Mutating an antibody Fv against a DUF7718 domain-containing protein

The target, from a Chloroflexota bacterium: MTETTYIIDLTPGGENRYRHHHVLEKNKLVEFRLQYEAYLDGKWHAVARYDSFHGFAHRDVMHPDGTETKTVFQNWDYHQVLTFGERDLKQNWVTYRRAYERELNQWKQRRKDKR

The starting Fv, numbered sequentially along each chain: VH: QVQLQESGPGLVKPSETLSLTCTVSGGSIDGFNYIWGWIRQPPGKGLEWIGSILGVEITSYNPSLKSRVTISVDTSKNQFSLKMNSMTAADTAVYYCARGGELIERGGGEFSADQFAYWGQGTLVTVSS VL: QSALTQPPSVSGAPGQRVAISCTGSSADSSRWRLVHWYQQLPRTAPKLLIYGNKNRPSGVPDRFSGSQSGTSASLVITGLQPEDEADYFCQSHDSSTNSLVFGTGTKVTVL

This is the structural model for those sequences.
Amino acid sequence: MTETTYIIDLTPGGENRYRHHHVLEKNKLVEFRLQYEAYLDGKWHAVARYDSFHGFAHRDVMHPDGTETKTVFQNWDYHQVLTFGERDLKQNWVTYRRAYERELNQWKQRRKDKR
Amino acid sequence: QVQLQESGPGLVKPSETLSLTCTVSGGSIDGFNYIWGWIRQPPGKGLEWIGSILGVEITSYNPSLKSRVTISVDTSKNQFSLKMNSMTAADTAVYYCARGGELIERGGGEFSADQFAYWGQGTLVTVSS
Amino acid sequence: QSALTQPPSVSGAPGQRVAISCTGSSADSSRWRLVHWYQQLPRTAPKLLIYGNKNRPSGVPDRFSGSQSGTSASLVITGLQPEDEADYFCQSHDSSTNSLVFGTGTKVTVL
Repeated sequence: MTETTYIIDLTPGGENRYRHHHVLEKNKLVEFRLQYEAYLDGKWHAVARYDSFHGFAHRDVMHPDGTETKTVFQNWDYHQVLTFGERDLKQNWVTYRRAYERELNQWKQRRKDKR
Repeated sequence: QVQLQESGPGLVKPSETLSLTCTVSGGSIDGFNYIWGWIRQPPGKGLEWIGSILGVEITSYNPSLKSRVTISVDTSKNQFSLKMNSMTAADTAVYYCARGGELIERGGGEFSADQFAYWGQGTLVTVSS
Repeated sequence: QSALTQPPSVSGAPGQRVAISCTGSSADSSRWRLVHWYQQLPRTAPKLLIYGNKNRPSGVPDRFSGSQSGTSASLVITGLQPEDEADYFCQSHDSSTNSLVFGTGTKVTVL
């Protein structure tokens, strides 16, 4: 059983990072978790994640209201989804960040208006 | 609106290789938001999944066809293709290309990446001796 | 070997309710987790009707509904209309063979 865990800074300023975790058992991928995290408002936010939690591969897009949008990759094995997800998060994190920021600003404004 | 159109020969000789191309318009094959697939339907019969491509290089194939099928993408032409070797009369069918993949909807629930929301018109391929 | 079995045909008069079953060949409910439904009008390509067991794409009338329990899924058409006469296919992923499988198909006839 071999476990690999690391973080990559996606920008020099250290406000965007890719978190990677996977487990191999006899050279077979049995577990993985990939996550894009954004530093916003003085703290780290999980924005998008690919993982094998619950026994199947899926992507979660997090929203500031605490909900998630989940995509299930039923016809794809863990290695295929890990490869796809790593490329997606490393190449498209700007798109994920912009959408999350837009929602976060709207969520903060709605809470402010209710006071 | 994305549109898909199959092209290729309508007639193939037994044992030869089928090559079909799906041309995508009104959208881009950028490889990260959608799964692209090939499905066939013998005349008067049901639908059979041939294979799909995730991203521009990760493929999954119907186990019964896997040994003779290749799906590939040409992003510069906005096309994806099907190659199927060793054709027989049993392979006579209408061949569809389709787009699956992510449906970006806010509202909860689980989405499957493998539902096909957009289909080409289909092209009949006849395998005759 | 992998199979999603549907009745070959169902029929109903205009305004009536019809139901189409889609049953996996194995009793293992984890094998057939999410089911999608397609409508195929004569000589046309299939059209996505229901995805993820119960969700309707934009433009699909609410008289179409889907559900799933165990190894079986159901498509229900209420208020049956003449234009609903078509073939209907379910589709799911077979986790045991890691493949997409379409159901055997059901012809709906409007009497």

All structures and mutation effects here are computer predictions, not measurements.

1. VH Leu54, in CDR-H2, rests against the target's Phe73, Trp76 and Phe84. What does L54I do to binding? Predicted binding weakens, so the starting design remains the baseline. The mutant cannot be placed reliably on the target, leaving its contacts unknown. Isoleucine branches closer to the backbone and may fit this aromatic cluster less well.

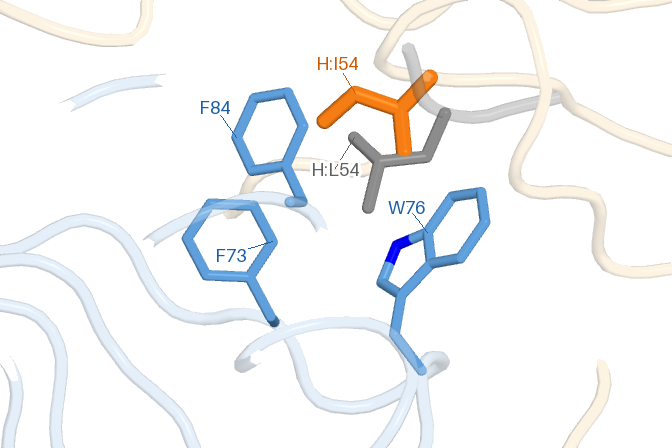
VH L54I beside the target's Phe73, Trp76 and Phe84, with the old side chain gray, the new one orange and target residues blue. Each close-up shows one of several predicted models, with close polar atoms joined by dashes; the text follows the consensus of the predictions, so the two can differ.

2. VH Phe32, in CDR-H1, lies along Arg87, Asp88 and Gln91 of a target helix. Does F32I reduce affinity? No, predicted affinity is about the same, and the baseline stands. Ile32 touches the target's Asp88 and Asn92. New hydrogen bonds elsewhere, including one from VH Asn33 to the target's Arg59, may offset the lost packing.

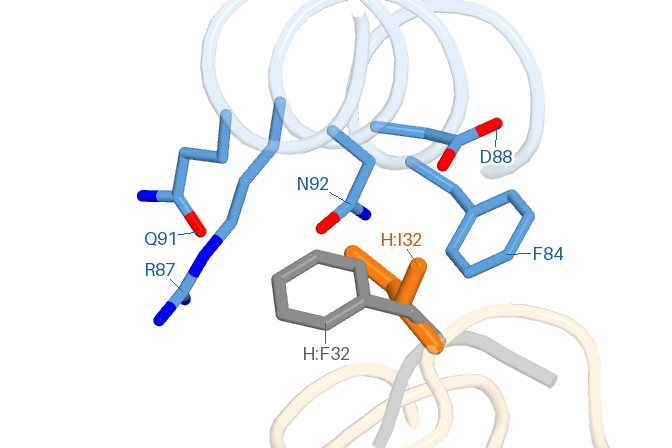
VH F32I with the target's Phe84, Arg87, Asp88, Gln91 and Asn92.

3. Is L54Y, which puts a ring where VH Leu54 meets the target's Phe73, Trp76 and Phe84, positive, negative or neutral? Strongly negative, by prediction, and it is dropped. Again no dependable binding arrangement emerges. Together with the isoleucine result, this suggests a site that is particular about shape.

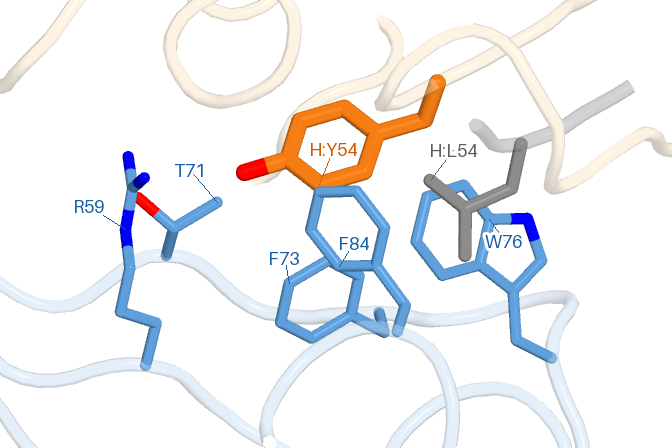
VH L54Y with the target's Arg59, Thr71, Phe73, Trp76 and Phe84.

4. VH Ala113, in CDR-H3, touches the target's Phe73 and pairs backbones with Val72. What follows from A113L? Predicted binding is greatly enhanced, and this candidate becomes the baseline. Leu113 gives up that backbone bond but covers the target's Thr71 as well as Phe73, probably filling space that alanine left empty. VH Phe32 and Asn33 also gain hydrogen bonds to the target's Arg59.

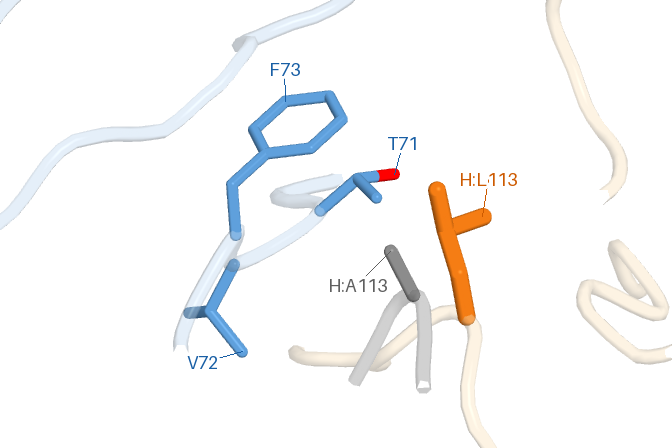
VH A113L with the target's Thr71, Val72 and Phe73.

5. VH Phe111, also in CDR-H3, leans on the target's Thr69 and forms backbone hydrogen bonds with Lys70 and Val72. Does F111Y cost affinity? No, the prediction hardly moves, and phenylalanine stays. Tyr111 makes the same contacts, so its hydroxyl seems to add little.

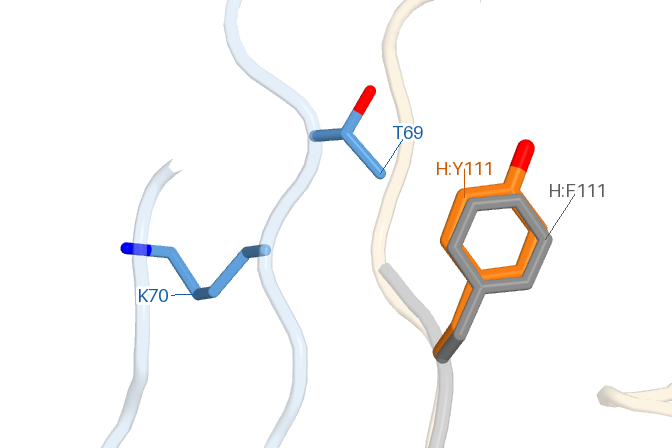
VH F111Y with the target's Thr69 and Lys70.

6. In the current baseline, VH Asp114 of CDR-H3 only grazes the target's Asn75. How would you rate D114Q? Strongly negative for predicted affinity, and it is discarded. Yet Gln114 hydrogen-bonds to the target's Asn75 and rests on Trp76. VH Phe32 loses its bond to the target's Arg59, but the contacts do not explain so large a drop. Aspartate may help shape the loop.

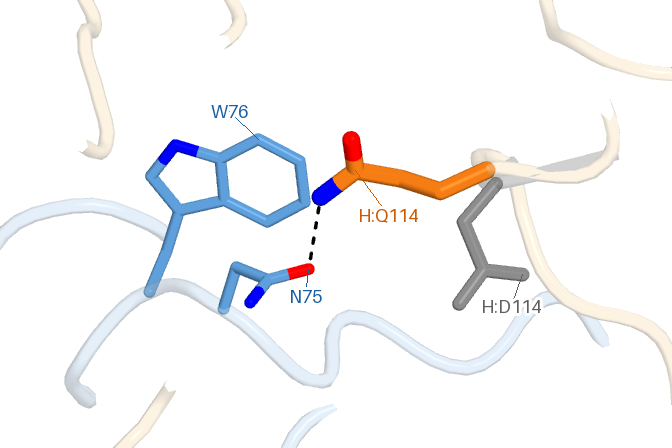
VH D114Q with the target's Asn75 and Trp76.

7. VH Asn33, in CDR-H1, hydrogen-bonds to the target's Arg59. What is the consequence of N33I? Predicted binding falls, so asparagine stays. Ile33 packs against the target's Arg59, Phe73 and Phe84, but its side chain cannot hydrogen-bond. Neighboring VH Phe32 also loses its hold on the target's Arg59, Phe84 and Arg87. These losses probably outweigh the added packing.

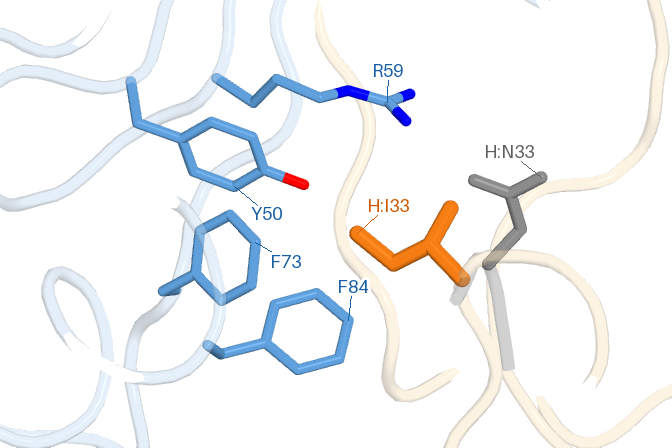
VH N33I with the target's Tyr50, Arg59, Phe73 and Phe84.

8. Does F111L, which removes the VH ring lying on the target's Thr69, lower affinity? No, it is predicted to leave it much as it is, and the baseline holds. Leu111 loses that contact but keeps the backbone bonds to the target's Lys70 and Val72. As with tyrosine, the main chain appears to do the work.

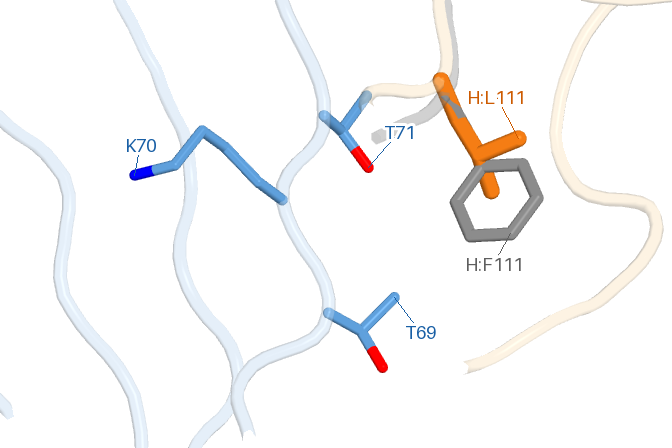
VH F111L with the target's Thr69, Lys70 and Thr71.

9. With VH Leu113 in place, VH Phe32 contacts the target's Phe84, Arg87, Asp88 and Asn92, and its backbone bonds to Arg59. Does F32I help, hurt or do nothing here? It is predicted to hurt and is set aside. Ile32 retains only the target's Asn92. The ring has more contacts to lose in this baseline, which may be why a once-neutral mutation now carries a cost.

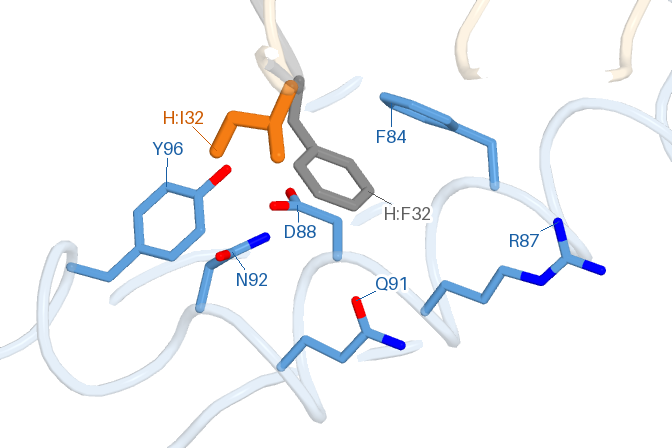
VH F32I with the target's Phe84, Arg87, Asp88, Gln91, Asn92 and Tyr96.

10. VH Ile58, in CDR-H2, sits against the target's Trp76, Gln80 and Phe84. How does binding respond to I58F? It is predicted to strengthen greatly, and I58F joins A113L in the baseline. Phe58 packs against the target's Gln80, Thr83 and Phe84, while its backbone hydrogen-bonds to Trp76. The broad ring probably covers this helix face better.

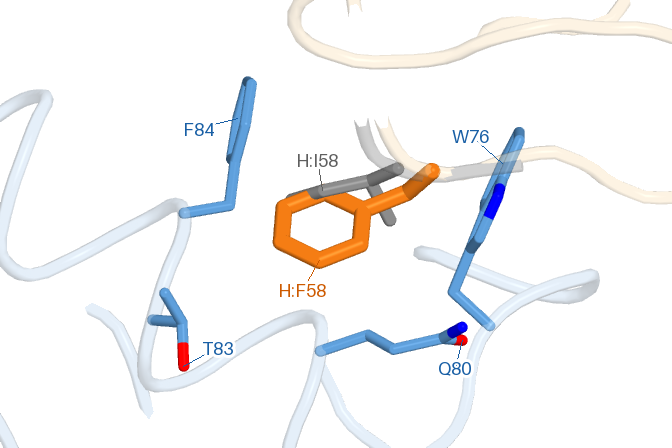
VH I58F with the target's Trp76, Gln80, Thr83 and Phe84.

11. VH Ser60, in CDR-H2, hydrogen-bonds to the target's Asn75 and nestles against it and Trp76. Does S60N weaken binding? Yes, according to the prediction, so serine stays. Asn60 bonds to the backbone of the target's Asn75 but loses the close packing, suggesting that a smaller polar group suits this spot.

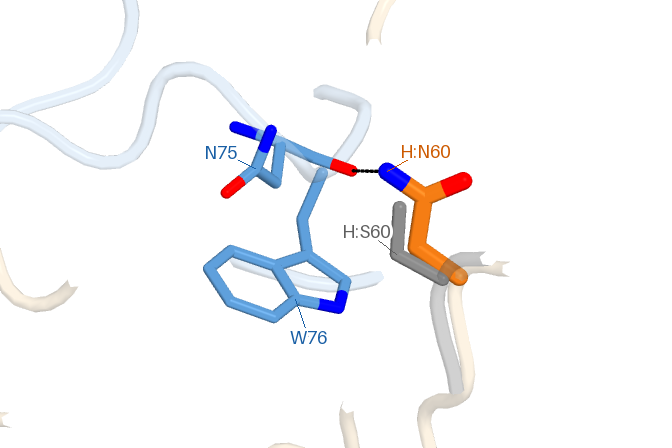
VH S60N with the target's Asn75 and Trp76.

12. VL Leu100, in CDR-L3, now just brushes the target's Asn75. Is L100I a gain, a loss or neither? Neither, by prediction, and it is not adopted. Ile100 makes equally faint contact, so its different branching probably matters little to the target.

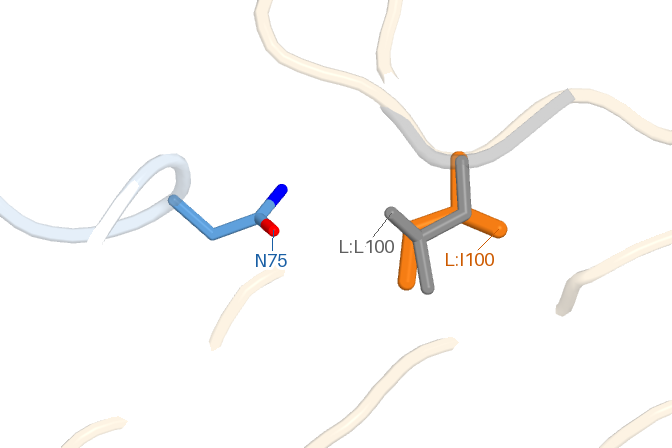
VL L100I with the target's Asn75.

13. VL Arg33, in CDR-L1, scarcely reaches the target's Phe56. What effect does R33Y have? Predicted binding is essentially unaltered, and arginine stays. Tyr33 finds the target's Val72, while VL Asn98 loses its bond to the target's Asn75. The gains and losses may simply cancel.

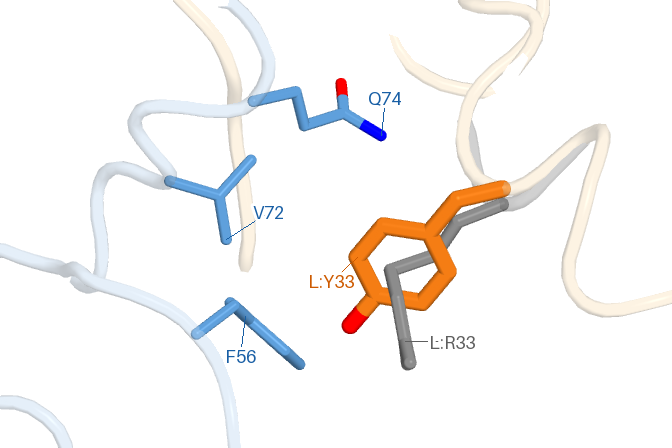
VL R33Y with the target's Phe56, Val72 and Gln74.

14. VL Asn98, in CDR-L3, touches the target's Asn75 and hydrogen-bonds to its backbone. Does N98Y diminish affinity? No, predicted affinity is similar, and the baseline is kept. Tyr98 spreads over the target's Asn75, Trp76 and Asp77, bonding to Asn75 through its own backbone. Nearby bonds rearrange, and VL His93 loses one to the target's Gln74, perhaps offsetting the wider contact.

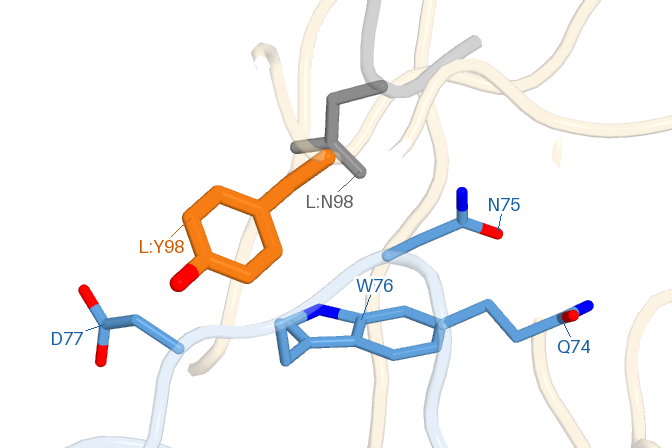
VL N98Y with the target's Gln74, Asn75, Trp76 and Asp77.

15. VH Leu113 covers the target's Thr71 and Phe73. How would you judge L113Y? Strongly negative for predicted binding, so leucine stays. Tyr113 keeps both contacts and adds packing and a hydrogen bond with the target's Arg59, so its contacts do not explain the loss. The site may want more bulk than alanine offers, but less bulk or polarity than tyrosine brings.

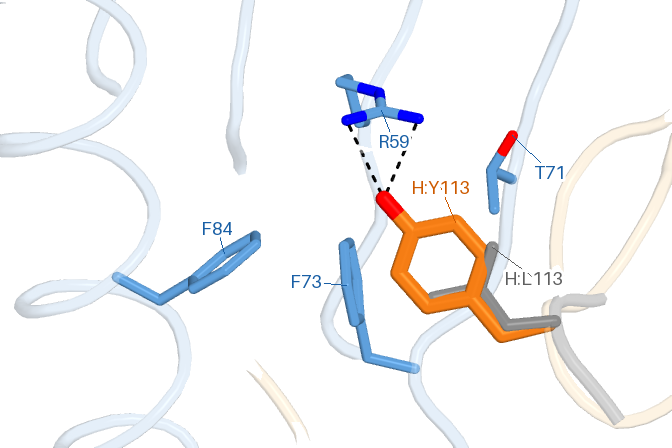
VH L113Y with the target's Arg59, Thr71, Phe73 and Phe84.

16. VH Gly108, in CDR-H3, skims the target's Thr67, Glu68 and Thr69. What does G108S mean for binding? Little change is predicted, and glycine stays. Ser108 rests on the target's Thr67, so there seems to be room for a small side chain but little reward.

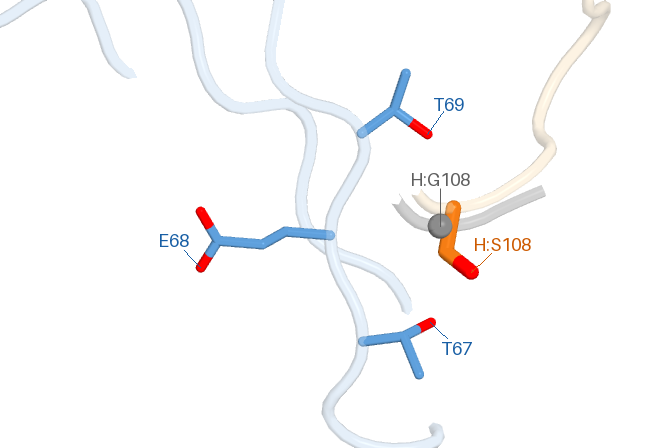
VH G108S with the target's Thr67, Glu68 and Thr69.

The best design carries VH I58F+A113L. It has a confidently modelled interface and is predicted to bind far better than the starting Fv.

Its sequence: VH: QVQLQESGPGLVKPSETLSLTCTVSGGSIDGFNYIWGWIRQPPGKGLEWIGSILGVEFTSYNPSLKSRVTISVDTSKNQFSLKMNSMTAADTAVYYCARGGELIERGGGEFSLDQFAYWGQGTLVTVSS VL: QSALTQPPSVSGAPGQRVAISCTGSSADSSRWRLVHWYQQLPRTAPKLLIYGNKNRPSGVPDRFSGSQSGTSASLVITGLQPEDEADYFCQSHDSSTNSLVFGTGTKVTVL

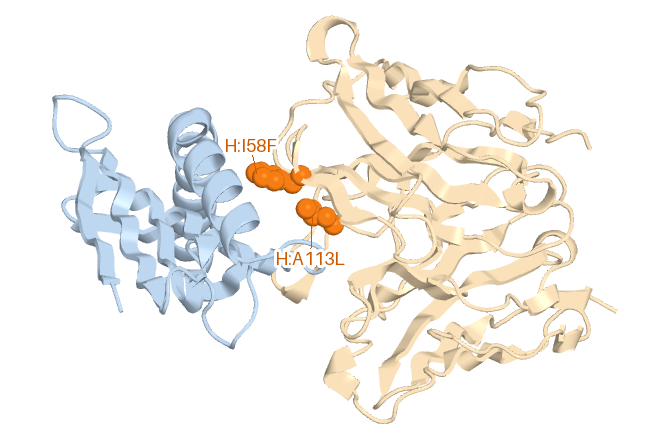
The final complex, with the target pale blue, the binder pale orange and the side chains that differ from the start as orange spheres.

The predictions favor well-fitted nonpolar side chains on and around the target's Phe73, Trp76 and Phe84. That means leucine at VH 54, leucine at VH 113 over the target's Thr71 and Phe73, and phenylalanine at VH 58 and VH 32 along the target's helix.

Polar contacts surround this core. The predictions favor VH Asn33 facing the target's Arg59 and a small VH Ser60 beside the target's Asn75. VH Glu57 and Glu102 form salt bridges with the target's Arg87 and Arg59, respectively, though neither was varied. CDR-H3 pairs its backbone with the target's strand from Glu68 to Val72, where the side chain at VH 111 matters little. The mutations tried at VH 108 and VL 33, 98 and 100 are likewise about neutral.

The predictions argue against tyrosine at VH 54 or 113, isoleucine at VH 32, 33 or 54, asparagine at VH 60 and glutamine in place of VH Asp114. Extra contacts alone are a poor guide, since D114Q and L113Y both add some while sharply lowering predicted binding.